User: The target is 3-isopropylmalate dehydratase from Alphaproteobacteria, possibly a single domain of it. Where does this 63-residue minibinder sit?

Target: MTITGRVWAFGDNVSADNGIIQYSQVPDLGSFDIPALKAMLFVLLDPDFPQKVGEGDIVVAGRNFGHHSHPHACVAMRESGIRACVVESTDSAFIRKGLNNGLPIVPCPGITQIAGTGDQLEVDLVSGVARNLATGEERRFRPYAESMLQVWRLGGLAPALKERVSAAGL

Starting binder: NELEELVREVVEYTAEFEPVPNPNDPMSVFRALLPELKAQGLSARDRKIIGAAFLKLKKEAQQ

Predicted starting complex, target first:
Amino acid sequence: MTITGRVWAFGDNVSADNGIIQYSQVPDLGSFDIPALKAMLFVLLDPDFPQKVGEGDIVVAGRNFGHHSHPHACVAMRESGIRACVVESTDSAFIRKGLNNGLPIVPCPGITQIAGTGDQLEVDLVSGVARNLATGEERRFRPYAESMLQVWRLGGLAPALKERVSAAGL
Amino acid sequence: NELEELVREVVEYTAEFEPVPNPNDPMSVFRALLPELKAQGLSARDRKIIGAAFLKLKKEAQQ
């Protein structure tokens, strides 16, 4: 599974609640208001971002990406067309929210050294390689097993687990 | 089987990060995932079957 797209690069310490989205502005915490979430995506860092982002885009960010995590941040990114986040570091709470919402959040040390806004990045989840297509520079990350790749294919961990329960005849 | 394989990969994947559920306790990972599985509409029966796969992995790690 390979994800190729245009990079939007941000810095260190971009929180989920006050960087990716503005959680205080979320209109209903018990559900996902997709238009509202898309409209607030990264606006604290780039006020016009919701109008610029497109299908297949990739977020690159620094250390501590997605702290104070909420699933709303993953939904906002996914529904706006973002297909992967490739970051210097993140935490297990945000990783799990990406997993649950079908968004690969990929820890890839050194990625900010090779990819900036406007670059084309190829992210090969099978080989564990992120490659800048203009320069040929690469950074490596832990490859994903085939069973994990089905999580991204099926749009999240819940549908992937449900399929496997059904396939087992249980 | 394929369910057990996915469960193992989920545990191994999440074990690389801090702050985390106890990475040596697959049930800690399952408990962290359970609220979202409920919210996305997995039935009580399916969640029980999934929990049993995590428990089986925990028992294997104790041998």

Model: It covers a mostly helical surface, where the target's hydrophobic I95, M148, L157, L161 and V165 lie beside the basic R96, R142 and R164. None of these binders has been made or assayed, so all structures and outcomes are predictions.

User: What happens with E to V at position 5 and L to I at position 33?

Model: Binder E5 grazes target S147, and L33 rests on target R96 and L157. The mutant scores level with the start, which remains the current lead. Both new residues keep those contacts.

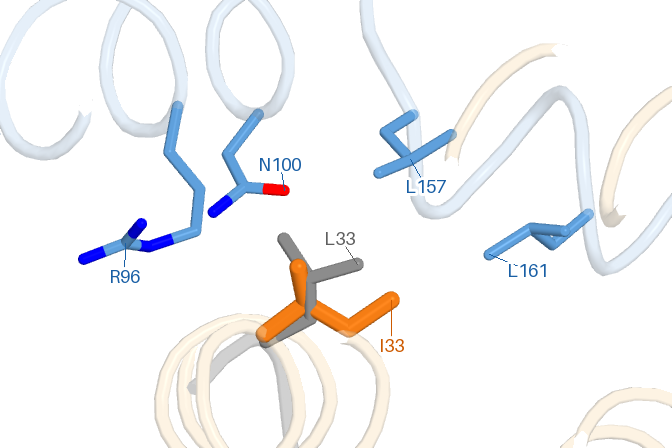
L to I at position 33 near target R96 and L157, with the old side chain gray, the new one orange and target residues blue. Only one of the repeated predictions is pictured each time, with dashes for its possible hydrogen bonds; some don't hold up in repeat predictions, and the text doesn't count them.

User: And L to Y at position 3 with E to D at position 5?

Model: Binder L3 lies against target R164 and V165, while E5 skims target S147. Predicted binding is weaker. No reliable pose emerges, so contacts cannot explain why.

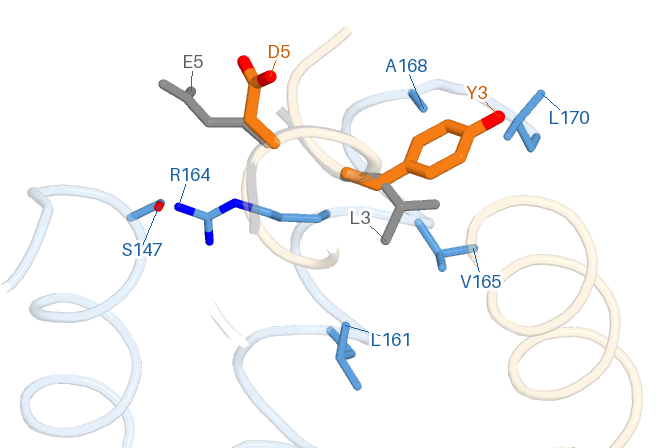
L to Y at position 3 and E to D at position 5, overlaid on the earlier pose near target S147, R164 and V165.

User: What about L to A at position 3 and E to N at position 16?

Model: Binder L3 meets target R164 and V165, and E16 forms a salt bridge with target R142. This mutant scores far below the lead. Its placement is uncertain, though giving up both hydrophobic bulk and a charge pair could be costly.

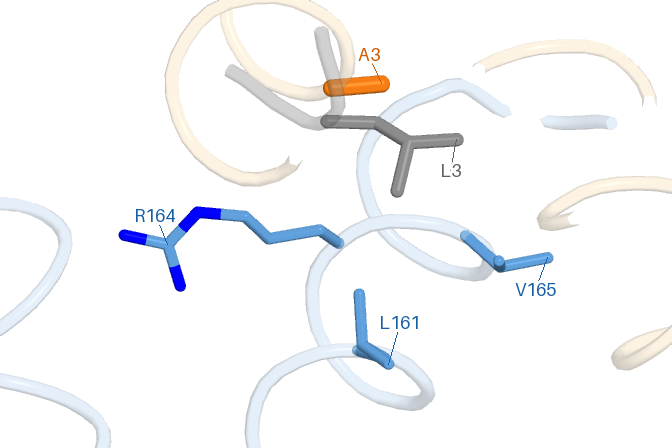
L to A at position 3, overlaid on the earlier pose beside target L161, R164 and V165.

User: How do E to D at position 9 and Q to E at position 40 fare?

Model: Binder E9 touches target A145, while Q40 touches target A158 and hydrogen-bonds to the N100 backbone. Predicted binding is about unchanged, so the lead stays. D9 adds target M148 and a hydrogen bond to S147. E40 trades the N100 bond for a backbone-involving one with target K162.

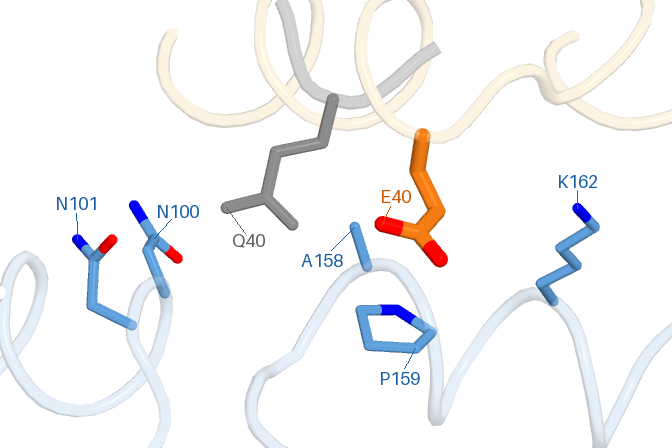
Q to E at position 40, with target N100, A158, P159 and K162.

User: And E to D at position 9 alone?

Model: Binder E9 again starts against target A145. This mutant scores above the start and becomes the current lead. D9 keeps A145, reaches M148 and hydrogen-bonds to S147, so the shorter side chain probably positions its carboxylate better. The swap at position 40 apparently cancels that gain.

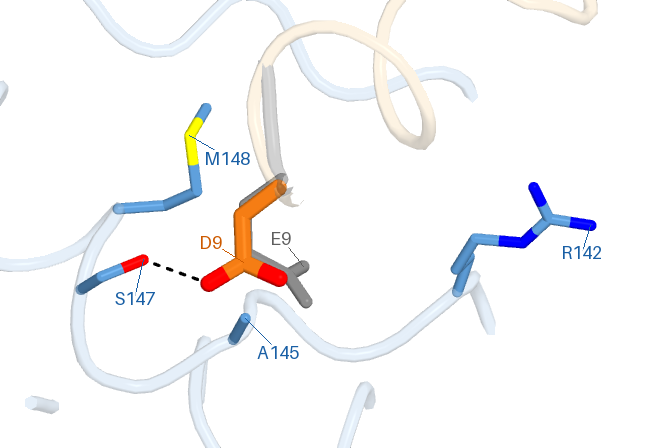
E to D at position 9, with target A145, S147 and M148.

User: What of D to E at position 9 with E to L at position 16?

Model: Binder D9 bonds to target S147, and E16 pairs with target R142. Predicted binding weakens. E9 and E12 gain salt bridges to R142, but the S147 bond disappears, and L16 touches R142 without a complementary charge. Either loss may matter.

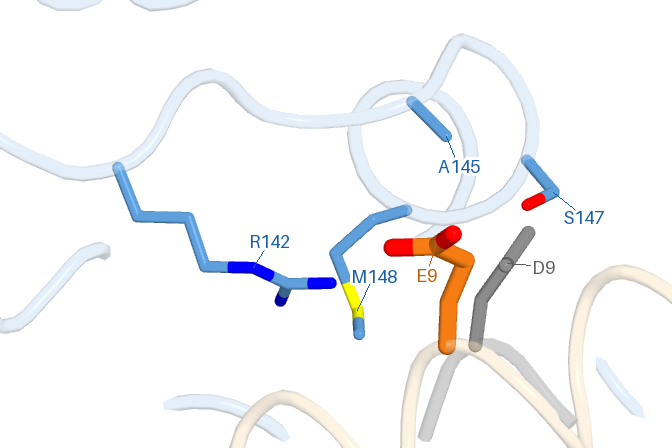
D to E at position 9, with target R142, S147 and M148.

User: What about L to Y at position 33 and L to W at position 42?

Model: Binder L33 contacts target R96 and L157, and L42 contacts target A158 and K162. The pair scores far below the lead. Y33 adds target L99 and N100, and W42 adds L161, yet binder L3 loses target V165 and binder Y13 its hydrogen bond to Y144. The larger rings may disturb the fit elsewhere.

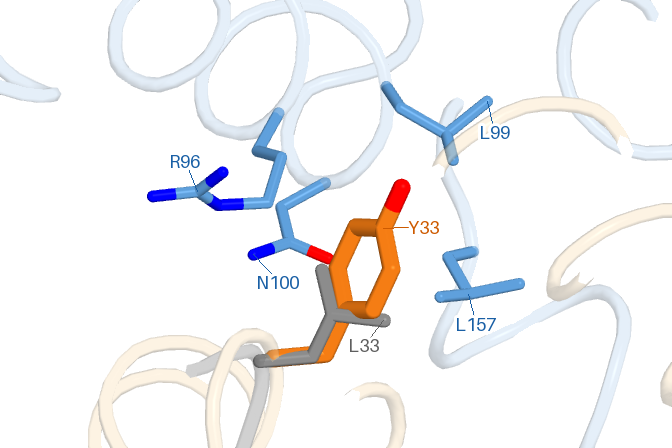
L to Y at position 33, with target R96, L99, N100 and L157.

User: And K to E at position 38 with D to E at position 46?

Model: Binder K38 has no lasting contact, and D46 only brushes target K162 and V165. Predicted binding is stronger, and both swaps carry forward. E46 forms a salt bridge with K162, while E38 stays free. Longer reach and added negative charge beside a basic surface could each help.

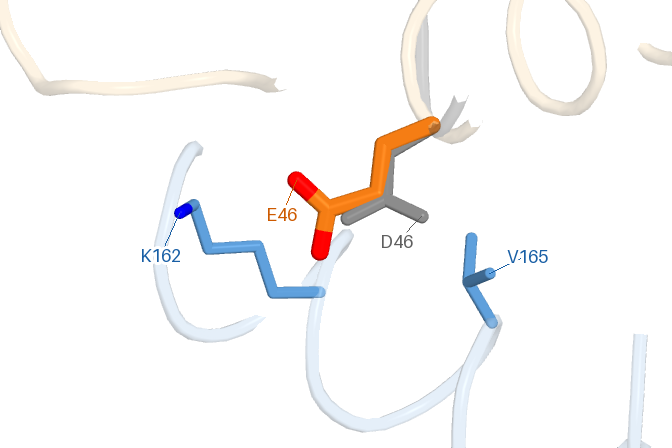
D to E at position 46, with target K162 and V165.

User: How about F to Y at position 17 and L to I at position 37?

Model: Binder F17 covers target T90, D91, S92, I95 and P107, while L37 meets target L157, A158 and L161. The mutant scores below the lead. Y17 retains only S92 and I95, adding a backbone hydrogen bond with S92, and I37 retains only A158. Thinner packing is a plausible cause.

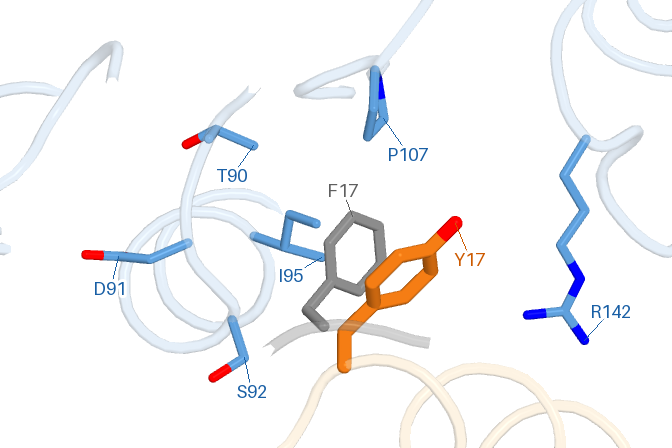
F to Y at position 17, with target S92, I95 and P107.

User: What does V to I at position 20 do?

Model: Binder V20, in a loop, just grazes target S92. Predicted binding is weaker. I20 finds no steady partner, and binder Y13 loses target L99 and its bond to the I105 backbone, so the effect may be indirect.

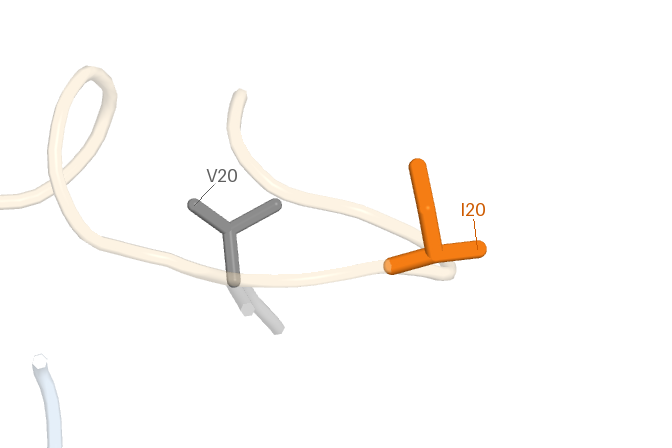
V to I at position 20, with the old binder overlaid on the new pose and no target residue close enough to draw.

User: And T to V at position 14 with L to F at position 33?

Model: Binder T14 lightly touches target S92, I95, R96 and L99, and L33 sits on target R96 and L157. This pair scores above the lead and replaces it. V14 stays marginal, while F33 extends to target L99 and N100. The ring plausibly fills that patch, but tyrosine reaches the same residues, so its hydroxyl or the accompanying swaps may explain the contrast.

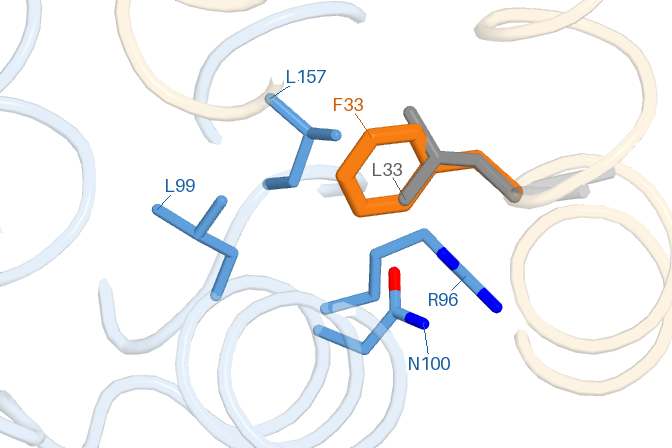
L to F at position 33, with target R96, L99, N100 and L157.

User: What about Y to R at position 13?

Model: Binder Y13 nestles among target I95, L99, Y144 and M148, hydrogen-bonding to Y144. Predicted binding is far weaker. R13 bonds to Y144 and the target R142 backbone but leaves I95 and L99. This largely hydrophobic pocket probably suits a ring better than a charge.

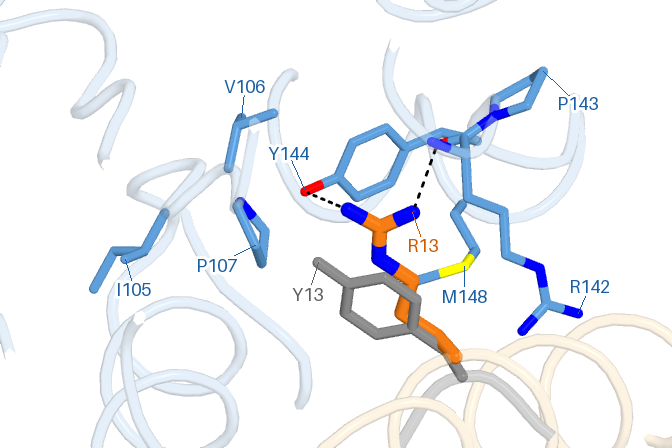
Y to R at position 13, with target R142, Y144 and M148.

User: And A to P at position 15 with L to E at position 37?

Model: Binder A15 has no stable contact, while L37 leans on target L157, A158 and L161. The mutant scores above the lead, and both swaps are kept. The pose shifts: E37 meets target F32, P15 stays free, and the binder's first residues gain target A167, A168 and L170. Proline may stiffen its loop and glutamate may favor leaving the hydrophobic patch, but neither is isolated.

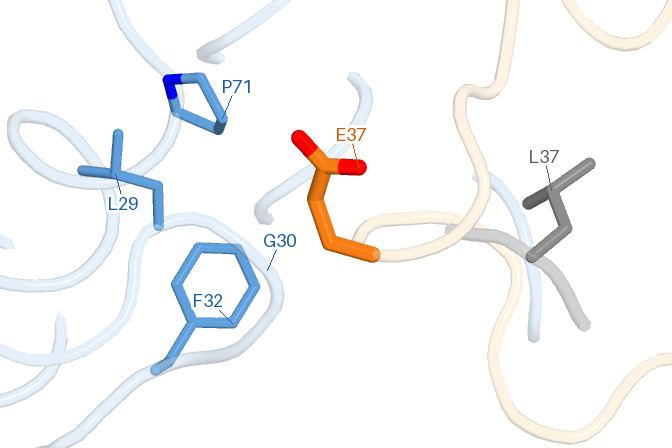
L to E at position 37 near target F32 and P71, with the old binder overlaid on the new pose.

User: What follows from E to R at position 38 and E to L at position 46?

Model: Binder E38 now touches target P71 and hydrogen-bonds to N100 and N101, while E46 pairs with target K162. Predicted binding becomes much weaker. R38 sits near the like-charged target R78, and L46 touches K162 and V165 without a salt bridge. Both swaps likely worsen the charge match.

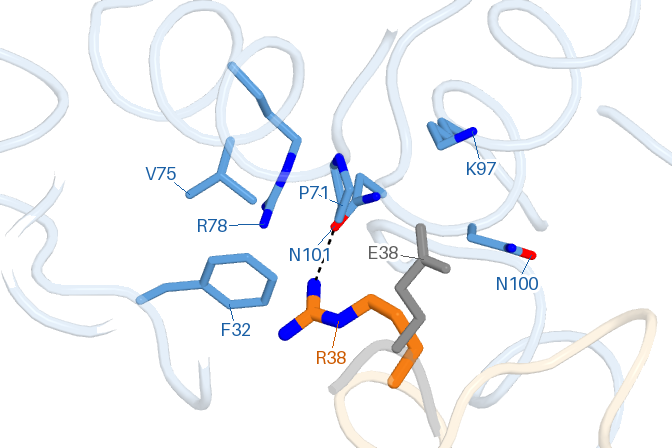
E to R at position 38, with target R78, N100 and N101.

User: And E to V at position 12?

Model: Binder E12 shares a backbone hydrogen bond with target R142. The mutant scores about even, leaving the lead in place. V12 hardly reaches R142, suggesting that this bond contributes little.

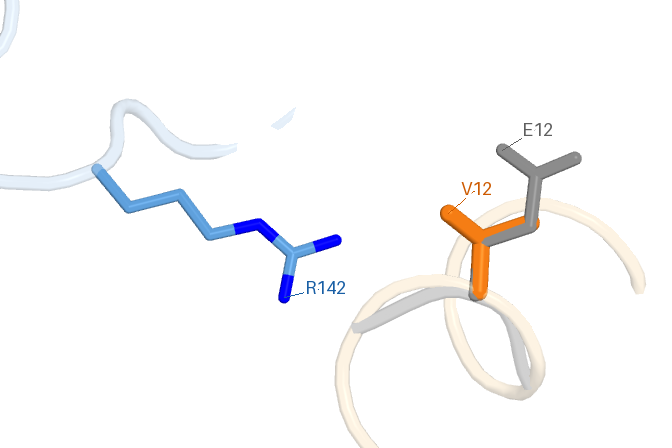
E to V at position 12, beside target R142.

User: How about E to L at position 5 and V to A at position 10?

Model: Binder E5 touches target S147 and forms a salt bridge with R164, while V10 fits against target L99, M148 and L157. The result scores below the lead. L5 keeps only S147, and A10 scarcely reaches L99 and M148. The lost charge pair, looser packing or both may be responsible.

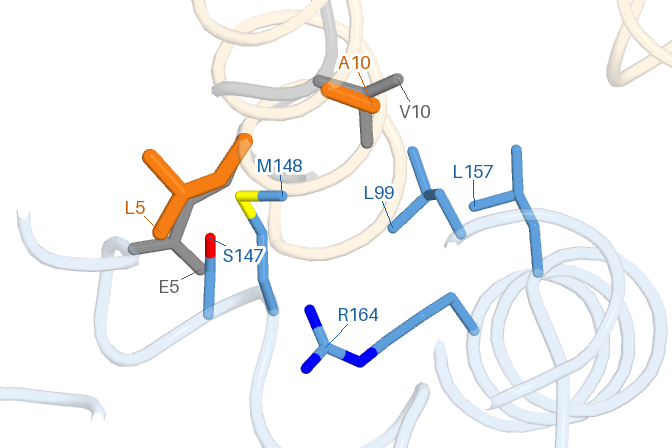
V to A at position 10 and E to L at position 5, with target L99, S147, M148 and R164.

User: Which design is best overall?

Model: The one carrying D9, V14, P15, F33, E37, E38 and E46. Its predicted binding is far stronger than the start's, and its interface is modelled with confidence.

Final binder: NELEELVRDVVEYVPEFEPVPNPNDPMSVFRAFLPEEEAQGLSARERKIIGAAFLKLKKEAQQ

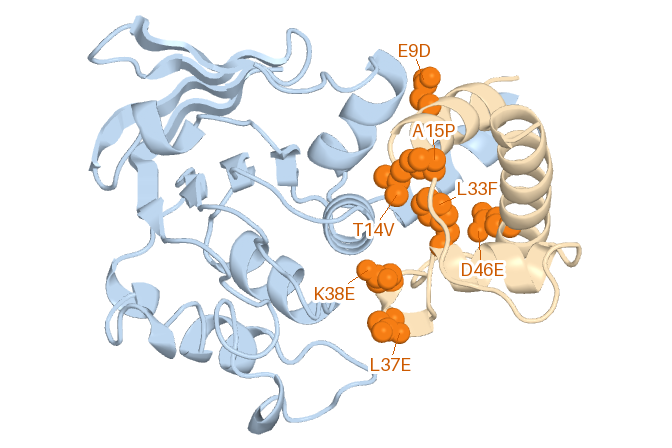
The final complex, with the target pale blue, the binder pale orange and side chains that differ from the start as orange spheres.

User: So what does this target want from a binder?

Model: The predictions favor a hydrophobic center with acidic edges. Binder L3, L6, V10, L42, I49 and I50 supply aliphatic cover around target M148, L157, A158, L161 and V165. Position 13 favors tyrosine against target I95 and Y144, and position 33 accommodates phenylalanine.

At the edges, the clearest preference is a short aspartate at binder position 9, bonding to target S147. Glutamates also appear to suit position 46, facing target K162, and position 38, facing target N100 and N101. They are supported only by paired swaps, as are V14, F33, P15 and E37.

The predictions disfavor arginine at 13 and isoleucine at 20. With less certainty about individual swaps, they also argue against replacing L3, shrinking V10, combining Y33 with W42 or Y17 with I37, and removing the acids at 16, 38 and 46.